Designing an antibody against glucose-1-phosphate thymidylyltransferase

A glutamate stands out on this patch of glucose-1-phosphate thymidylyltransferase from Nitrososphaerota: both chains of the starting antibody Fv touch it. The site also offers lysines, a tyrosine and a histidine. Every structure and binding effect described here is computed, and none is measured.

Target sequence: MKTGSKIEGPVIIGDNCLIDSETYVGPNTSIGENSKLSKCNVANSIIMSNCVIDCHLNIRDSIISFNSQINSKKSDSESKLFLLGEGTKISL

Starting design: VH: EVQLVESGGGLVQPGGSLRLSCAASGFTISDYYMHWVRQAPGKGLEWVAGIDLEDGDTYYADSVKGRFTISADTSKNTAYLQMNSLRAEDTAVYYCARGGPDAPNTFAYWGQGTLVTVSS VL: DIQMTQSPSSLSASVGDRVTITCRASQDIVPKLAWYQQKPGKAPKLLISWADELESGVPSRFSGSGSGTDFTLTISSLQPEDFATYYCQQHFSYPLTFGQGTKVEIK

Folding the sequences together gives this model.
């Protein structure tokens, strides 16, 4: 059944993750439990538990630490909101 | 049945303005991405603008940024493209399109198009 | 901006032929590629999204493949109704961009 996403292994996805609309998860990627990814492309990266990524973003070669949030900022700008856990290293 | 009907095209002088409408039926536009795609006579397709009606985010091609505004009135189930400071290179058939269910930045349903001619 | 280049620009083939059209992206777009068919005087029709996922109602003779930068649309047995121009379109990043089109003519 199509879900509006595609996963191209090898990947590891923890329990209770949501891989949502327009999301690509590529090789060598792990996603920790309870994380939600929407609208993004992620490959060769570690996304730790309880992360939310909900914006059009291409993430490669990155570590997104526990409880991080990356969202579009609504209303009056093209800005994105980054609430990043300790140890995060993002390559954009 | 899903239908998209564009209107508002016509002849306009350079520097002028037009507002295109896309009346949708058979679905509720607030559940989808809506797009405008244009095709100059005898040429290929060019994406112009998109809107995510769930969160209100809008996106534009560089060639129209600052001049065109995509919007919607969900109570009328209608999307719009306000086109200002029109140029000759904006001459095209303008299509309204609805995003696909599995890929919102694809164009799953299209209207018949409305012609915009920008000429002195 | 991601430039999409289709090859060939046009081709002629007979009914029953296998037809292959390629699309190359100027950078890695993962499998975020769509294919459209457009007949003269008509709006385009979505055939495939995510490189290889057929849209509902599209005949099974159409198939897509590829990931990264190189993508292919295949029509396994060309039919008279397949006379059209075909476009690829990346749905990887804004601005969304199309290839220049490939015109398929029936001999």
């Amino acid at each position: 059944m199509k879900t509006g996403s595609k996963i191209e292994g090898p990947v590891i996805i923890g329990d209770n993750c949501l891989i949502d609309s327009e999301t690509y998860v590529g090789p060598n990627t792990s996603i920790g439990e309870n994380s939600k990814l929407s609208k993004c492309n992620v490959a060769n990266s570690i996304i730790m538990s309880n992360c939310v990524i909900d914006c059009h973003l291409n993430i490669r070669d990155s570590i997104i630490s526990f409880n991080s949030q990356i969202n579009s900022k609504k209303s009056d700008s093209e800005s994105k909101l980054f609430l990043l856990g300790e140890g995060t290293k993002i390559s954009l | 049945e899903v239908q998209l009907v564009e209107s508002g095209g016509g002849l306009v002088q350079p520097g002028g303005s037009l507002r295109l409408s896309c009346a949708a039926s058979g679905f509720t536009i607030s559940d989808y991405y809506m797009h405008w795609v244009r095709q100059a006579p005898g040429k290929g397709l060019e994406w112009v603008a998109g809107i995510d009606l769930e969160d209100g985010d809008t996106y534009y091609a560089d060639s129209v940024k600052g001049r065109f505004t995509i919007s919607a009135d969900t109570s009328k189930n209608t999307a719009y493209l306000q086109m200002n400071s029109l140029r000759a290179e904006d001459t095209a058939v303008y299509y309204c399109a609805r995003g696909g269910p599995d890929a919102p930045n694809t164009f799953a349903y299209w209207g018949q198009g409305t012609l915009v001619t920008v000429s002195s | 901006d991601i430039q999409m280049t289709q090859s060939p620009s046009s081709l002629s083939a007979s009914v029953g032929d296998r037809v292959t059209i390629t699309c190359r992206a100027s950078q890695d777009i993962v499998p975020k590629l769509a294919w459209y068919q457009q007949k003269p005087g008509k709006a385009p029709k979505l055939l495939i999204s995510w490189a290889d996922e057929l849209e509902s109602g599209v005949p099974s003779r159409f198939s897509g493949s590829g990931s990264g930068t190189d993508f292919t649309l295949t029509i396994s047995s060309l039919q008279p109704e397949d006379f059209a121009t075909y476009y690829c379109q990346q749905h990887f990043s804004y601005p969304l961009t199309f290839g220049q089109g490939t015109k398929v003519e029936i001999k």

Numbering runs sequentially along each chain, making that glutamate target E22. Heavy-chain and light-chain residues belong to the antibody. Each variant is built on the best design so far, the incumbent, and compared with it.

1. Does binding drop with heavy-chain D102E and light-chain W50Y? Yes, it is predicted to drop. Light-chain W50 spreads across target G4, S5, K6, E22 and Y24, while the smaller tyrosine keeps only S5 and K6. Heavy-chain E102 rests against target G4 just as the aspartate does, so the lost ring surface is the likelier cause.

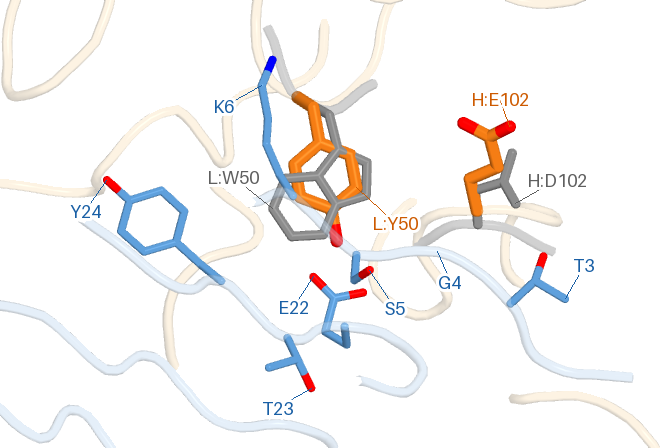
Light-chain W50Y and heavy-chain D102E, with old side chains in gray, new ones in orange, and target residues including G4, K6, E22 and Y24 in blue. Only one of the repeated predictions is pictured each time, with dashes for its possible hydrogen bonds; the discussion ignores those that don't recur across predictions.

2. Are heavy-chain Y33H and light-chain K32P and F92L bad news for binding? Yes, the prediction is very bad news. In the incumbent, heavy-chain Y33 hydrogen-bonds to target H56, light-chain K32 forms a salt bridge with target E22, and light-chain F92 lies against target N41 and N58. The variant cannot be placed reliably, so its contacts are unknown, though proline cannot supply lysine's charge.

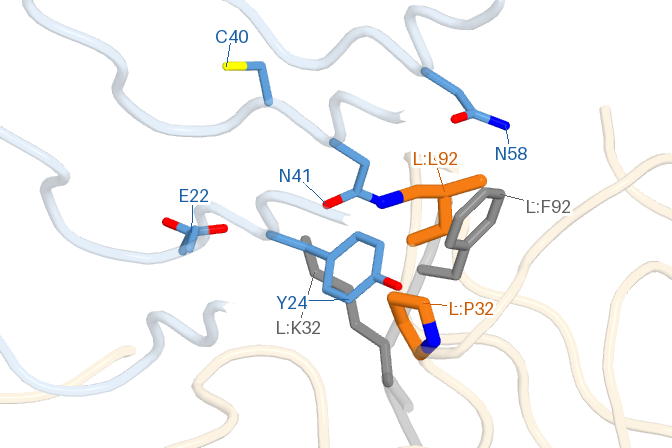
Light-chain K32P and F92L with target E22, N41 and N58.

3. Do heavy-chain D102Q and light-chain Y94S help or harm? They harm predicted binding badly. The original residues touch target G4 and H56 respectively, and no dependable binding geometry emerges for the variant. Serine may be too short to reach the histidine, but the two effects cannot be separated.

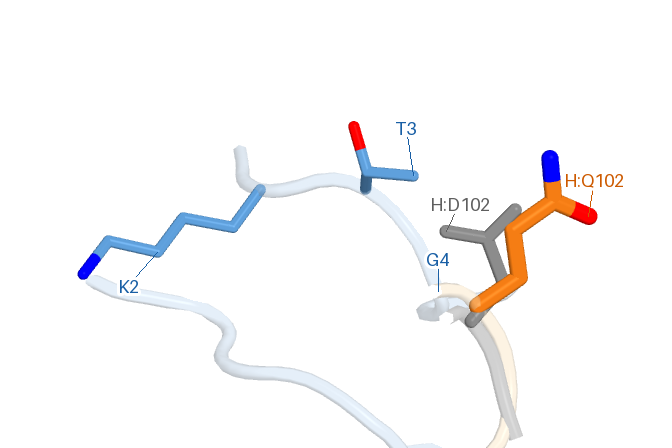
Heavy-chain D102Q with target K2, T3 and G4.

4. What is the expected outcome of heavy-chain Y59N with light-chain W50S? Binding is likely to be severely impaired. Small polar groups replace a ring that meets target H56 and another that covers target K6, E22 and Y24. Losing that aromatic surface is a plausible cause, although the modelled complex is too uncertain to show it.

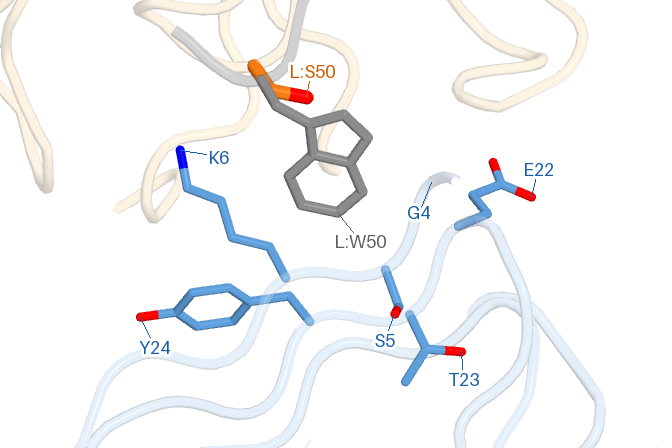
Light-chain W50S with target S5, K6, E22 and Y24.

5. What happens on introducing heavy-chain Y33F and light-chain V30W and Y94V? Predicted binding decreases sharply. Target H56 stands to lose both a hydrogen-bonding hydroxyl and a neighbouring ring, while a bulky tryptophan replaces the valine against target Y24. With no trustworthy structure for the variant, no single substitution can be blamed.

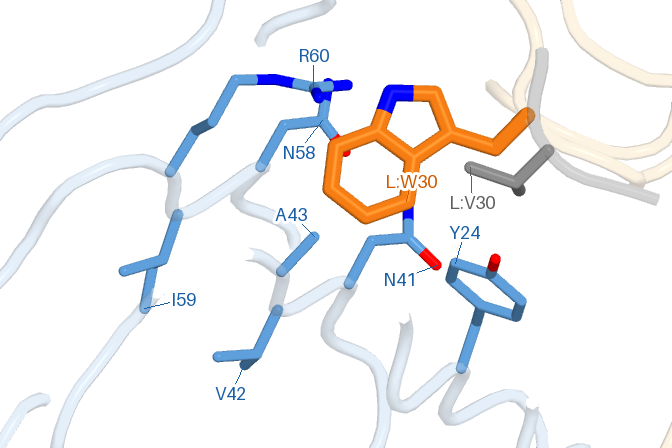
Light-chain V30W with target Y24, N41, N58 and R60.

6. Do heavy-chain D102Y and light-chain F92N tighten or loosen the modelled complex? Neither: it fares about the same. The tyrosine extends contact from target G4 to K2 and T3, and the asparagine trades packing against target N41 and N58 for a hydrogen bond to N41. Light-chain K32 loses its salt bridge to target E22. Gains and losses may cancel, and the starting design remains the incumbent.

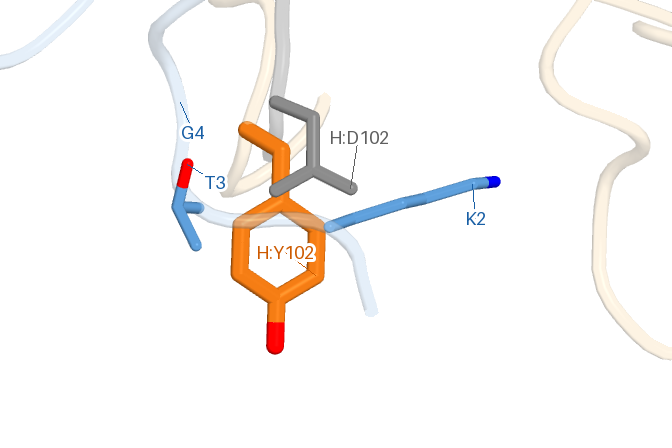
Heavy-chain D102Y with target K2, T3 and G4.

7. Does binding fall with heavy-chain Y33W and light-chain D52E? Yes, computed binding falls. Tryptophan only grazes target H56, where tyrosine makes a hydrogen bond. Glutamate keeps aspartate's charge yet loses its salt bridge to target K6, suggesting that reach matters too. A new bridge from heavy-chain D57 to target K39 apparently cannot compensate.

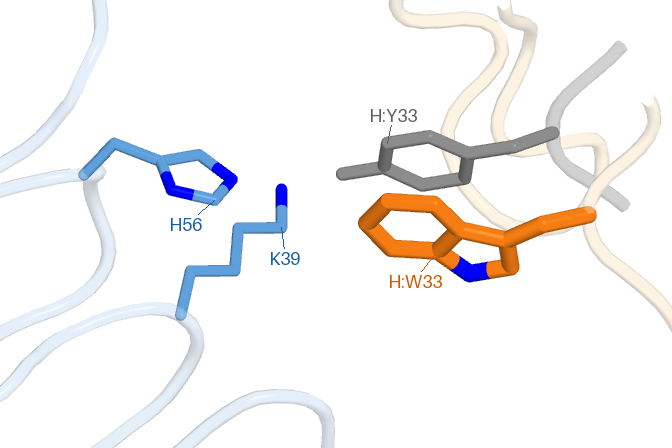
Heavy-chain Y33W with target K39 and H56.

8. Are heavy-chain P101D, D102N and P104L bad news? No, they are good news for predicted binding, and all three carry forward. Position 101, previously without a steady partner, now touches target K2 and forms a backbone-to-backbone hydrogen bond with T3. Heavy-chain N102 replaces packing against target G4 with a similar bond. Heavy-chain L104 adds target T3 and S21 to the proline's E22 contact and gains a backbone hydrogen bond to E22. Removing the prolines may free the loop to settle along the target.

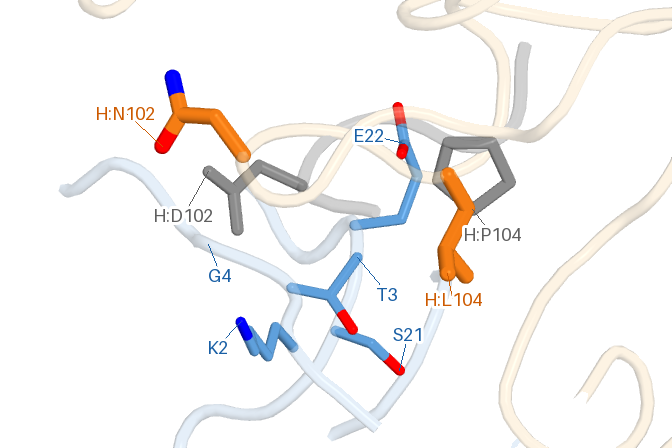
Heavy-chain D102N and P104L with target T3, G4, S21 and E22.

9. Do heavy-chain G100N and A103E help or harm? They do great harm to predicted binding. The glycine skims target K2 and T3, and the asparagine finds no lasting partner. The glutamate presses a negative charge against target E22, which alanine only brushes, so repulsion is a likely cause. Heavy-chain L104 also loses its backbone bond to that residue, and heavy-chain Y33 switches its hydrogen bond from target H56 to E22.

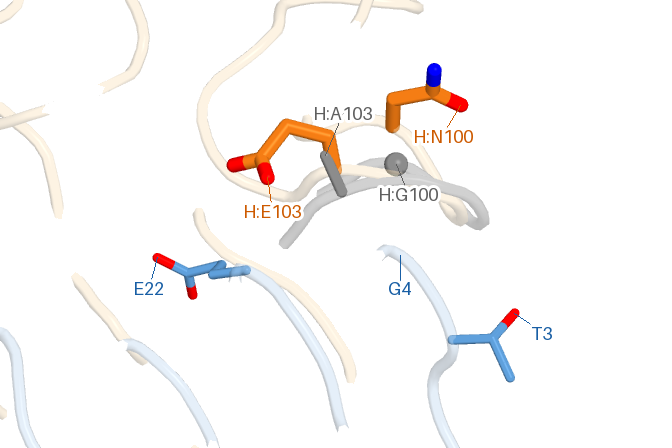
Heavy-chain A103E and G100N with target T3, G4 and E22.

10. What should we expect from heavy-chain N102D with light-chain V30T and K32R? Binding is likely impaired. The aspartate moves a backbone bond from target G4 to E22, and the threonine all but loses valine's contact with target Y24. Arginine adds a salt bridge to target E22 and a bond to the C40 backbone, but light-chain H91 and heavy-chain N105 lose their hydrogen bonds to target E22. A richer contact at one position need not improve the whole network.

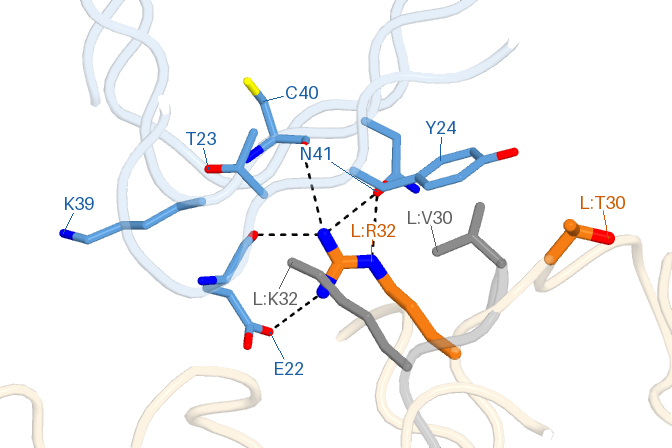
Light-chain K32R and V30T with target E22, Y24, C40 and N41.

11. What happens with heavy-chain D101P and A103D plus light-chain E53K? Predicted binding decreases. Proline gives up the backbone bond to target T3, aspartate brings a like charge beside target E22, and lysine forfeits the salt bridge to target K6. Any of these could contribute, even though light-chain D28 gains a bridge to target R60.

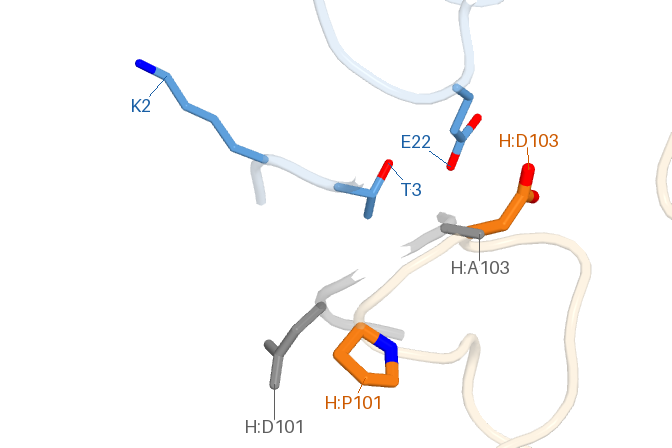
Heavy-chain D101P and A103D with target K2, T3 and E22.

12. In the model, do heavy-chain A103S and light-chain Y94M tighten or loosen the complex? They tighten it, and both join the incumbent. Serine turns alanine's faint contact with target E22 into a hydrogen bond, so a neutral donor seems to suit the spot better than either acid. Methionine gives up tyrosine's contact with target H56 but stays against S75 and adds a backbone hydrogen bond there. Either substitution could account for the gain.

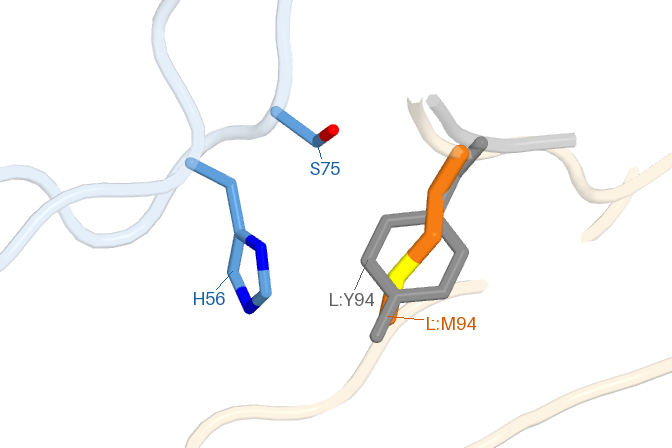
Light-chain Y94M with target H56 and S75.

13. Does binding drop with heavy-chain Y59F and light-chain F92L? Yes, it drops in the prediction. Heavy-chain Y59 lies against target H56, K74 and S75, whereas phenylalanine holds none of them, hinting that the hydroxyl helps seat the ring. Light-chain L92 keeps target S77 but lets go of N41 and N58. The links from heavy-chain Y33 to target H56 and heavy-chain D52 to target K39 also disappear.

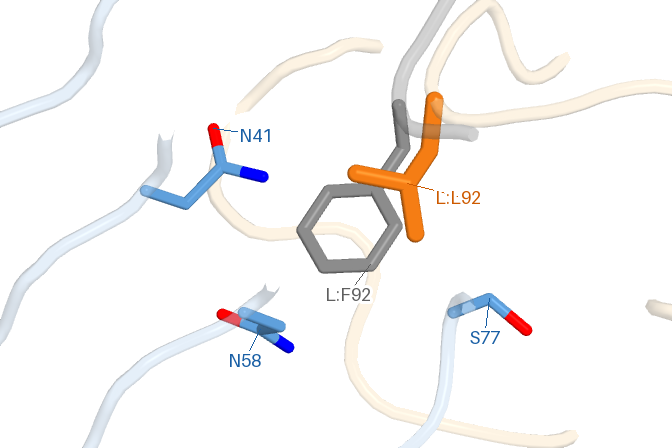
Light-chain F92L with target N41, N58 and S77.

14. Are heavy-chain G100D and N105L bad news for binding? No, the prediction is good news, and both are kept. The aspartate only brushes target K2, where glycine has no stable contact. The leucine fits against target E22 and H56, which asparagine scarcely reaches, and light-chain M94 now meets that histidine too. Fuller packing seems the likelier explanation, though neither substitution is tested alone.

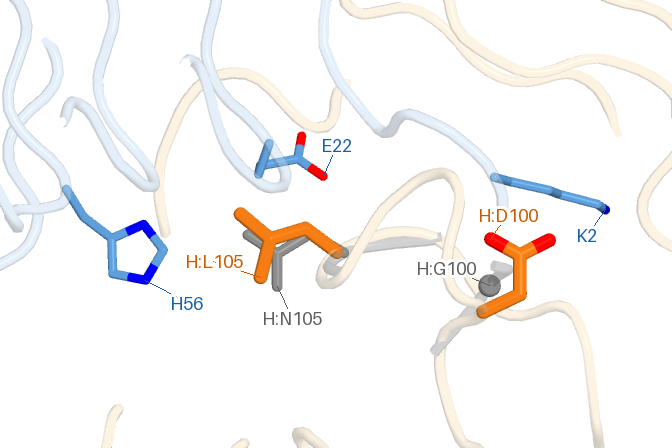
Heavy-chain N105L and G100D with target K2, E22 and H56.

15. Do heavy-chain D101P and light-chain M94Y help or harm? They harm computed binding severely. Tyrosine keeps target H56 but loses methionine's packing and backbone bond at S75. Proline gains a backbone bond to target S21, which the aspartate hardly touches, while heavy-chain D57 trades its salt bridge to target K73 for a hydrogen bond to S72. These mixed changes do not fully explain so large a drop.

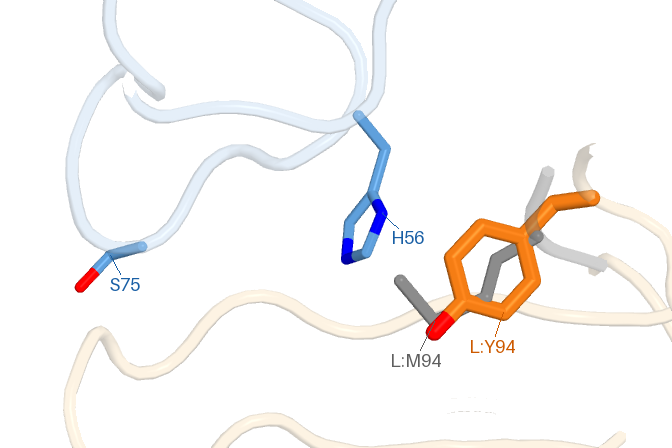
Light-chain M94Y with target H56 and S75.

The best design is variant 14, carrying heavy-chain G100D, P101D, D102N, A103S, P104L and N105L with light-chain Y94M. It is predicted to bind far better than the start, and its interface is modelled with confidence.

Final design: VH: EVQLVESGGGLVQPGGSLRLSCAASGFTISDYYMHWVRQAPGKGLEWVAGIDLEDGDTYYADSVKGRFTISADTSKNTAYLQMNSLRAEDTAVYYCARGDDNSLLTFAYWGQGTLVTVSS VL: DIQMTQSPSSLSASVGDRVTITCRASQDIVPKLAWYQQKPGKAPKLLISWADELESGVPSRFSGSGSGTDFTLTISSLQPEDFATYYCQQHFSMPLTFGQGTKVEIK

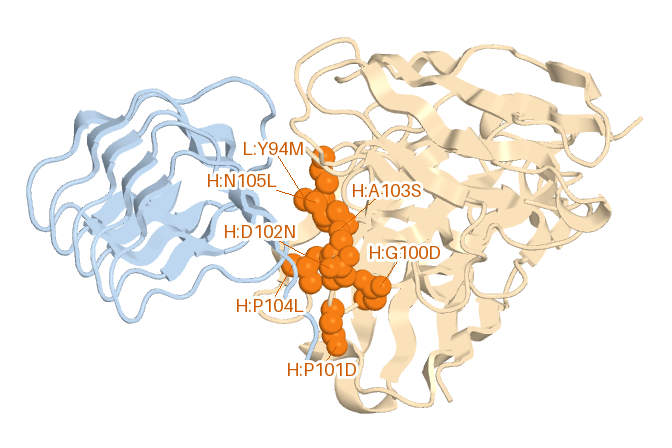
The whole final complex, with the target in pale blue, the antibody in pale orange and side chains that differ from the start as orange spheres.

The predictions favor surrounding target E22 with a positive charge and hydrogen-bond partners, supplied by light-chain K32 and H91, alongside leucines at heavy-chain 104 and 105. Heavy-chain 103 does best small and neutral. Target K6 and Y24 suit the broad ring of light-chain W50, with light-chain V30 and P31 packing nearby and light-chain D52 and E53 pairing with the lysine.

Around target H56, they favor tyrosines at heavy-chain 33 and 59 and a flexible methionine at light-chain 94 that also reaches target S75. Acids at heavy-chain 52 and 57 meet target K39 and K73. Light-chain F92 covers target N41 and N58, though asparagine is tolerated there in one pairing.

Because the substitutions come in groups, the cautions are inferences: the predictions disfavor an acid at heavy-chain 103, a return to proline at heavy-chain 101, replacing either of those heavy-chain tyrosines, shrinking light-chain W50, and disturbing the charged partners of target K6 and E22.